Q: The target is small ribosomal subunit protein bS20, from the Terrabacteria group: MANIKSQKKRALTNLKRQNAKAGQKSELKTAIKKVLLAVEAKDVEAATAAYNTANKCLDKAVVSHIKNNNYAARQKSRLAKAVNSIQK

The starting binder is an antibody Fv: VH: QVQLQQSGPRLVRPSQTLSLTCAISGDSVTNSDVDWSWIRQSPSRGLEWLGRTTYEGEWYNEYAVSVKSRITVNPDTSRNQFTLQLNSVTPEDTALYYCAREDERVSFGVFDYWGQGTLVTVSS VL: QSALTQPASVSGSPGQSITISCTGTSSDDGGYMLFTWYQQHPDKAPKVLLYYSSTRASGVSSRFSGSKSGNTASLTISGLQAEDQADYHCSSLDVDINVVFGGGTKLTVL

The predicted pose of the binder on its target:
Amino acid sequence: MANIKSQKKRALTNLKRQNAKAGQKSELKTAIKKVLLAVEAKDVEAATAAYNTANKCLDKAVVSHIKNNNYAARQKSRLAKAVNSIQK
Amino acid sequence: QVQLQQSGPRLVRPSQTLSLTCAISGDSVTNSDVDWSWIRQSPSRGLEWLGRTTYEGEWYNEYAVSVKSRITVNPDTSRNQFTLQLNSVTPEDTALYYCAREDERVSFGVFDYWGQGTLVTVSS
Amino acid sequence: QSALTQPASVSGSPGQSITISCTGTSSDDGGYMLFTWYQQHPDKAPKVLLYYSSTRASGVSSRFSGSKSGNTASLTISGLQAEDQADYHCSSLDVDINVVFGGGTKLTVL
Repeated sequence: MANIKSQKKRALTNLKRQNAKAGQKSELKTAIKKVLLAVEAKDVEAATAAYNTANKCLDKAVVSHIKNNNYAARQKSRLAKAVNSIQK
Repeated sequence: QVQLQQSGPRLVRPSQTLSLTCAISGDSVTNSDVDWSWIRQSPSRGLEWLGRTTYEGEWYNEYAVSVKSRITVNPDTSRNQFTLQLNSVTPEDTALYYCAREDERVSFGVFDYWGQGTLVTVSS
Repeated sequence: QSALTQPASVSGSPGQSITISCTGTSSDDGGYMLFTWYQQHPDKAPKVLLYYSSTRASGVSSRFSGSKSGNTASLTISGLQAEDQADYHCSSLDVDINVVFGGGTKLTVL
């Protein structure tokens, strides 16, 4: 009984952390999608800019333990190869 | 030219491990510009990608969610081949199994060379 | 069952054009944005026709073309020929590098 306020504060803090992780997952998905859209459109400038954003999102995902280092390294390599495939 | 030659048993009993080998000629399993994948085909589910192995300074494996608890794909650099190992099989794993090269330099998810296929039956 | 839905069969007469659709059933994965099309004749492995939704693979006839609108990719075969009778498969990638295939479409040339 004495800790009802403390339990509510912990529950709100845990919900805030889960929402932040969900936001980072969505931000990462969007960043990867933007690279793929730009590659489909063969827009090298947009693809390069989107790739730089995706790199940052992948690094943040590793720091937040949403993804591991192997996943991030593999995605960076594959997205770079996709961007390179439309360059002259 | 690149050729993929498959081998392995065609009949496997339920609960055992399905093992297939794909031998590569005309390319290297350590070619970092491609991935090496296993794909299966059945009348009920069509084509289904199972997993891949990739060399990029070190080995990376990626597996389909539907099988990732049971699958291993292993490269063998000395023999220039890679293997599929699928544990705890059931009759639902009966399918035509293909190995394939995934050329990521050209595009994501493009399989440009395929093995001849191995029909594996899982049955008592 | 497949995350990508294709008609089970289509048919056409020689010289006509036909279109095969491939529709994603979920918009959350991002994988329904870049489509690959394969042709598969009986007892043979699939052969790539198109990637990036509309780019023809090397050596593929210009009679094969592709487009995308929303979550739906379309493969169009113009000037239909008897040898076009085959199974046709679409595929896409999700954001976690998983490959997803459609259920396949049997094309019959009448």

How does it sit on the target?

A: Every structure and binding effect here is computed rather than measured. Binder residues are marked HC (heavy chain) or LC (light chain), and numbering is sequential along each chain.

HC Asp35, Glu56, Glu62 and Glu104 form salt bridges with target Arg74, on a basic helix where HC Phe108 also rests against Arg78 and Ala82. The LC covers another target helix, from Lys29 to Glu40, and reaches across to the first.

Q: What does LC Tyr52→Glu do in CDR-L2?

A: It is predicted to impair binding severely. The tyrosine lies against target Val39 and hydrogen-bonds to Ser85, linking both helices, whereas the variant has no reliable pose. A charged carboxylate is probably a poor substitute for a ring beside valine. The starting design remains the parent.

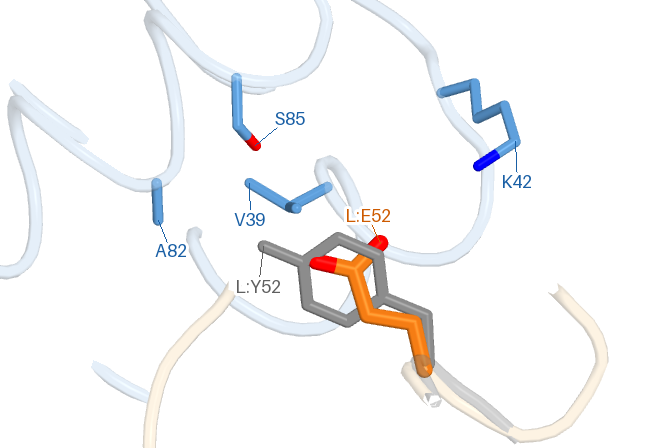
LC Tyr52→Glu overlaid on the parent's pose, with the old side chain gray, the new one orange, and target residues, including Val39 and Ser85, blue. The close-ups each come from a single predicted structure, whose polar contacts are dashed; the text goes by what most predictions agree on, which may be fewer bonds.

Q: And HC Arg105→Leu, in CDR-H3?

A: This variant is a poorer predicted binder and is dropped. The arginine only grazes target Ser85, while leucine contacts Tyr71, Arg74, Gln75 and Arg78. The Fv sits differently, however, so these contacts are not simply additions to the parent's interface.

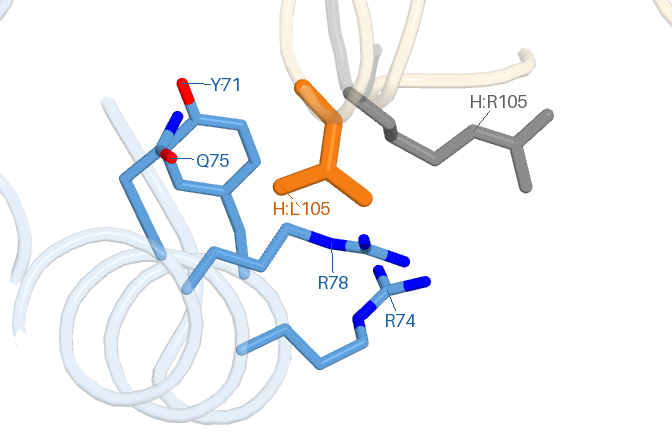
HC Arg105→Leu with target Tyr71, Arg74, Gln75 and Arg78, the parent overlaid on the new pose.

Q: What about HC Phe108→Glu in the same loop?

A: Predicted binding is sharply reduced, so phenylalanine stays. Its ring covers target Arg78 and Ala82, and the variant cannot be placed with confidence. Even on a basic helix, this spot seems to need nonpolar surface more than an opposite charge.

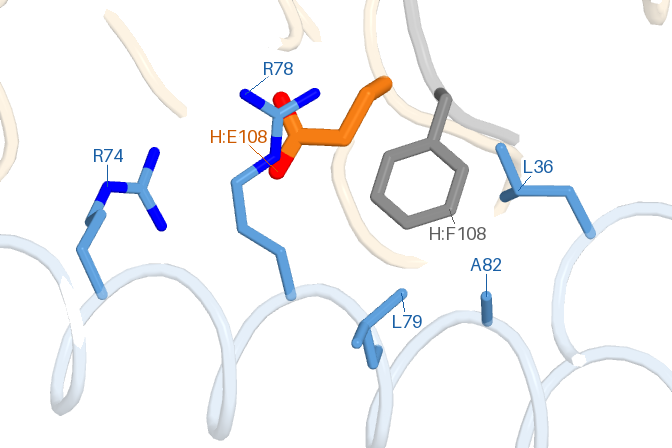
HC Phe108→Glu overlaid on the parent's pose, with target Arg78, Leu79 and Ala82.

Q: How does HC Glu58→Arg fare in CDR-H2?

A: It is predicted to improve binding, and this variant becomes the parent. Glutamate has no consistent target contact, while arginine hydrogen-bonds to target Asn70. A longer side chain that donates hydrogen bonds plausibly suits this position.

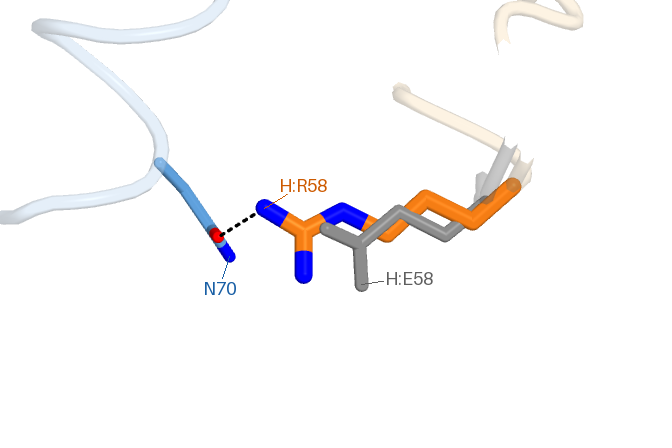
HC Glu58→Arg with target Asn70.

Q: And nearby, HC Glu56→Asp?

A: Predicted binding is essentially unchanged, and glutamate is retained. The shorter aspartate keeps the salt bridge to target Arg74 and the hydrogen bond to Ser77 but loses the bridge to Lys81, suggesting that this contact is dispensable.

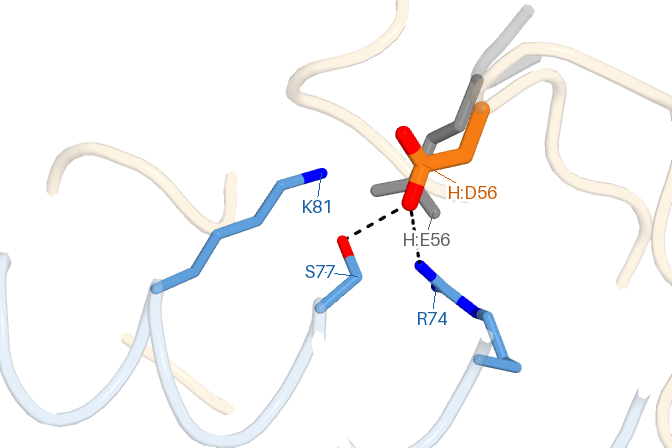
HC Glu56→Asp with target Arg74, Ser77 and Lys81.

Q: What happens with HC Val106→Ile in CDR-H3?

A: The modelled interface is about as good as before, so the parent stands. Valine brushes target Ser85, and isoleucine finds no lasting partner. Elsewhere, new contacts with target Lys29 and Leu79 may offset the packing that LC Met33 loses.

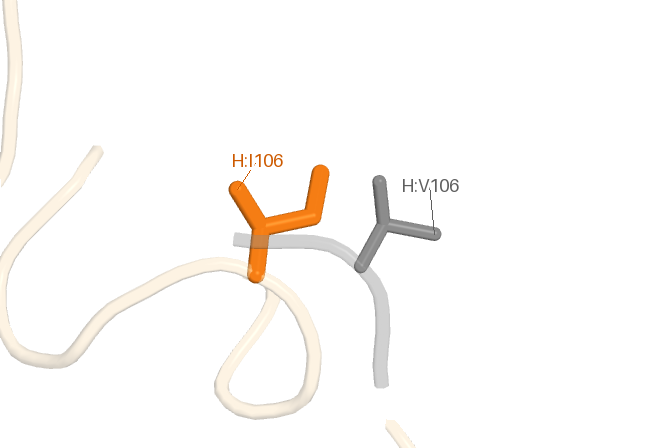
HC Val106→Ile, with no target residue near enough to draw.

Q: What about LC Tyr52→Asn?

A: It is predicted to destabilize the complex greatly and is discarded. In this parent, tyrosine touches target Val39 and Ile86 and hydrogen-bonds to Ser85. With asparagine, no dependable pose emerges. A small polar group apparently cannot replace the ring's reach and packing.

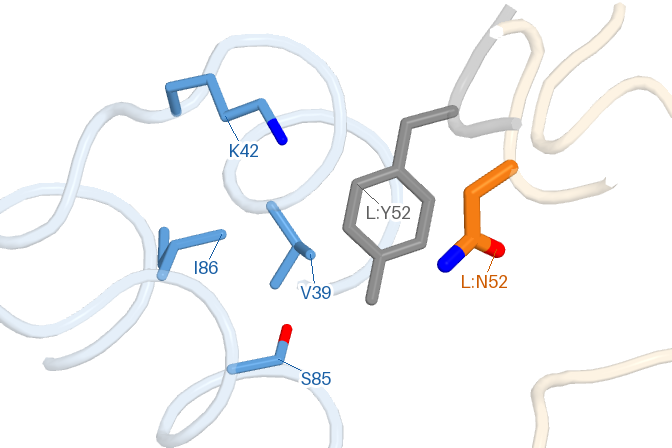
LC Tyr52→Asn with target Val39, Ser85 and Ile86.

Q: And HC Val106→Gly?

A: This is a better predicted binder and becomes the parent. Both residues only skim target Ser85, so contacts do not explain the gain. Glycine may let CDR-H3 adopt a backbone shape that branched valine and isoleucine disfavor.

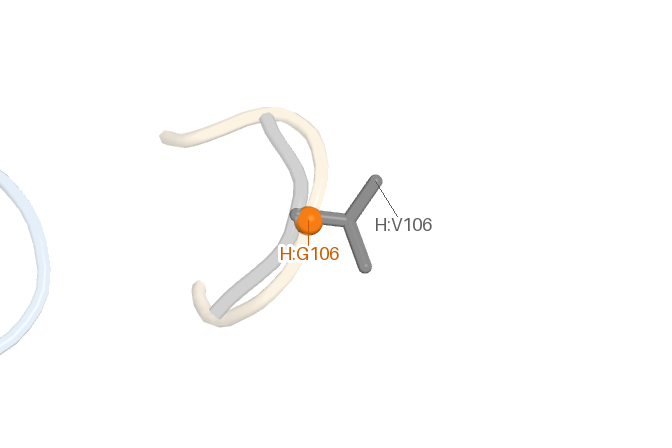
HC Val106→Gly, with no target residue within drawing range.

Q: What does LC Met33→Phe do in CDR-L1?

A: Predicted binding stays about level, and methionine remains. Either side chain lies against target Lys33, Leu36 and Leu37, although the variant loses the contact between LC Leu34 and target Leu36. This patch seems to accept either hydrophobic shape.

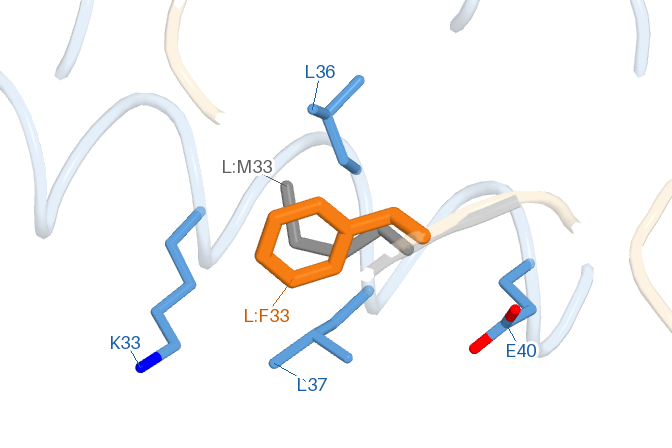
LC Met33→Phe with target Lys33, Leu36 and Leu37.

Q: How about HC Glu56→Ala?

A: The modelled interface deteriorates markedly, and the mutation is dropped. Alanine gives up the bonds to target Arg74, Ser77 and Lys81. HC Thr54 also loses its hydrogen bond to target Arg74, and HC Glu62 and Phe108 lose some packing. A polar side chain here may help hold the surrounding network together.

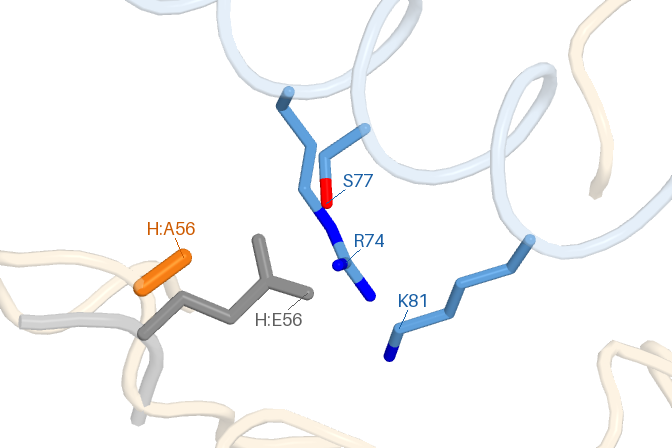
HC Glu56→Ala with target Arg74, Ser77 and Lys81.

Q: And HC Arg52→Leu, also in CDR-H2?

A: It is predicted to impair binding, so arginine stays. That arginine sits near the like charges of target Arg74 and Arg78. Leucine hardly reaches Arg74, and although HC Glu62 gains a salt bridge to target Arg78, HC Thr54 loses both its hydrogen bond and its packing with target Arg74. Support for neighboring residues may outweigh the apparent repulsion.

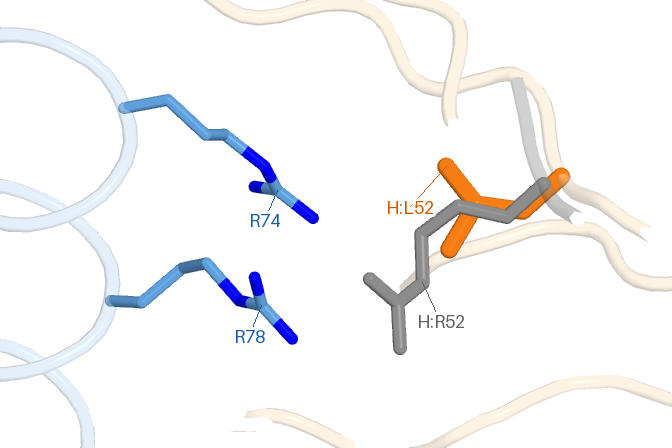
HC Arg52→Leu with target Arg74 and Arg78.

Q: What does HC Glu56→Gln give?

A: Predicted binding is about the same, and the parent is kept. Glutamine lacks the salt bridges but hydrogen-bonds to target Arg74 and Ser77, while HC Thr54 loses its bond to Arg74. Taken with aspartate and alanine, this suggests that polar contact with those two target residues matters more than charge.

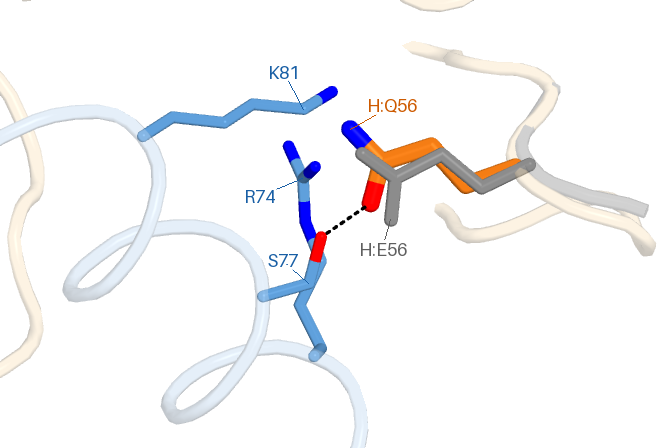
HC Glu56→Gln with target Arg74, Ser77 and Lys81.

Q: And HC Phe108→His?

A: This is a far poorer predicted binder and is set aside. Histidine still meets target Arg78 and Ala82 but loses Lys81, with mixed changes elsewhere. Those shifts hardly explain so large a drop. As with glutamate, the likely problem is polarity where a hydrophobic ring fits.

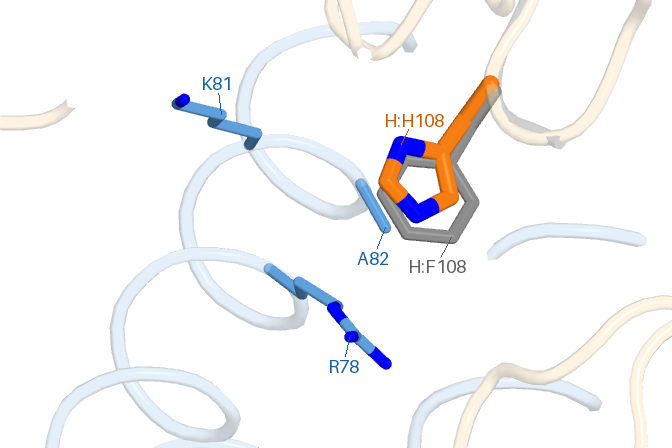
HC Phe108→His with target Arg78, Lys81 and Ala82.

Q: What about LC Ser53→Ala + LC Asn98→Leu, in CDR-L2 and CDR-L3?

A: Together they are predicted to stabilize the complex, and both enter the parent. Alanine loses serine's hydrogen bond to target Glu40 but stays against it, while LC Phe35 gains a backbone hydrogen bond to Glu40 and LC Tyr52 gains packing there. The asparagine scarcely meets target Arg78, and leucine has no regular contact.

Elsewhere, HC Glu62 trades packing on target Arg74 for a salt bridge to Arg78, and LC Ile97 loses some contacts. Neither mutation can be credited alone.

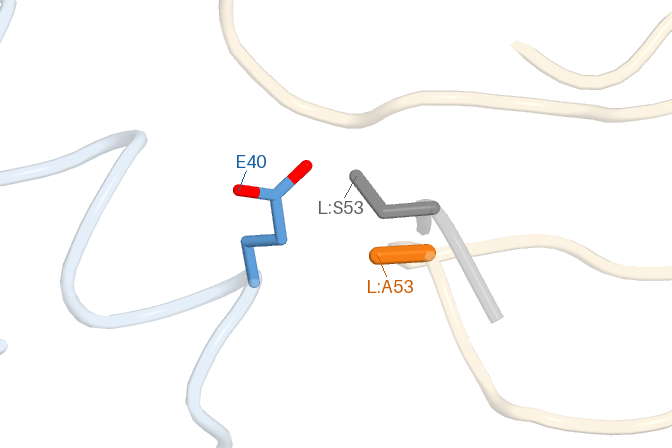
LC Ser53→Ala with target Glu40.

Q: And HC Arg58→Lys?

A: Predicted binding is effectively unchanged, so arginine stays. In this parent it only grazes target Asn70, whereas lysine forms a hydrogen bond. That bond alone therefore seems not to explain the earlier gain, and replacing glutamate with a long basic residue may matter more.

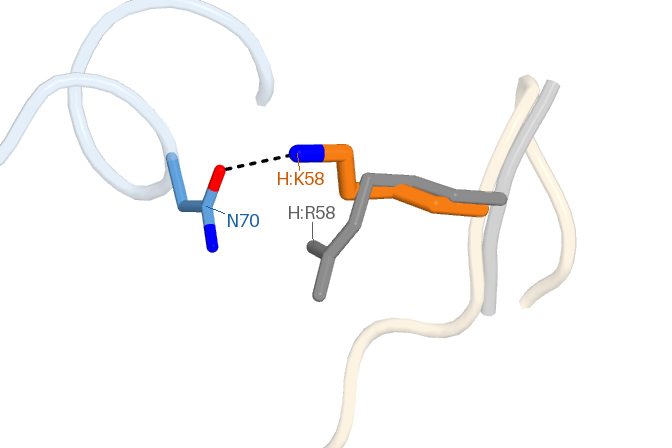
HC Arg58→Lys with target Asn70.

Q: Which design comes out best overall?

A: The one carrying HC Glu58→Arg + HC Val106→Gly + LC Ser53→Ala + LC Asn98→Leu. It is a far better predicted binder than the start, with a confidently modelled interface.

Its sequence is: VH: QVQLQQSGPRLVRPSQTLSLTCAISGDSVTNSDVDWSWIRQSPSRGLEWLGRTTYEGRWYNEYAVSVKSRITVNPDTSRNQFTLQLNSVTPEDTALYYCAREDERGSFGVFDYWGQGTLVTVSS VL: QSALTQPASVSGSPGQSITISCTGTSSDDGGYMLFTWYQQHPDKAPKVLLYYASTRASGVSSRFSGSKSGNTASLTISGLQAEDQADYHCSSLDVDILVVFGGGTKLTVL

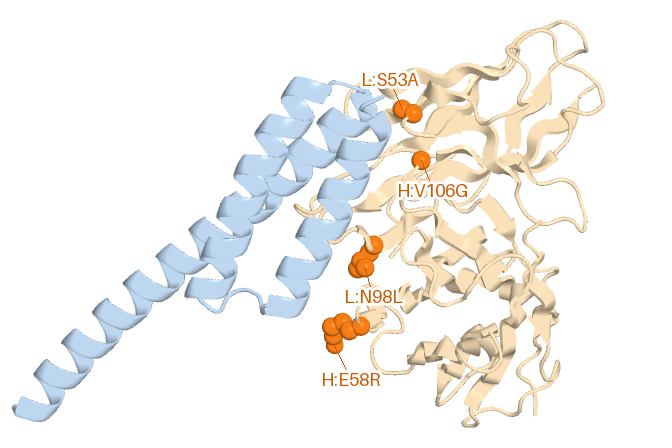
The whole final complex, with the target pale blue, the binder pale orange, and side chains that differ from the start as orange spheres.

Q: What does this target want from a binder?

A: The predictions favor two aromatic anchors: HC Phe108 against target Arg78, Lys81 and Ala82, and LC Tyr52 spanning target Val39, Ser85 and Ile86. Within the acidic cluster around target Arg74, they favor glutamate, aspartate or glutamine at HC 56, bonding to both Arg74 and Ser77.

They also favor arginine or lysine at HC 58, glycine at HC 106, and LC Ala53 paired with LC Leu98, while methionine and phenylalanine serve equally at LC 33. They argue against smaller polar or charged replacements for the anchors, alanine at HC 56, and leucine in place of HC Arg52 or HC Arg105.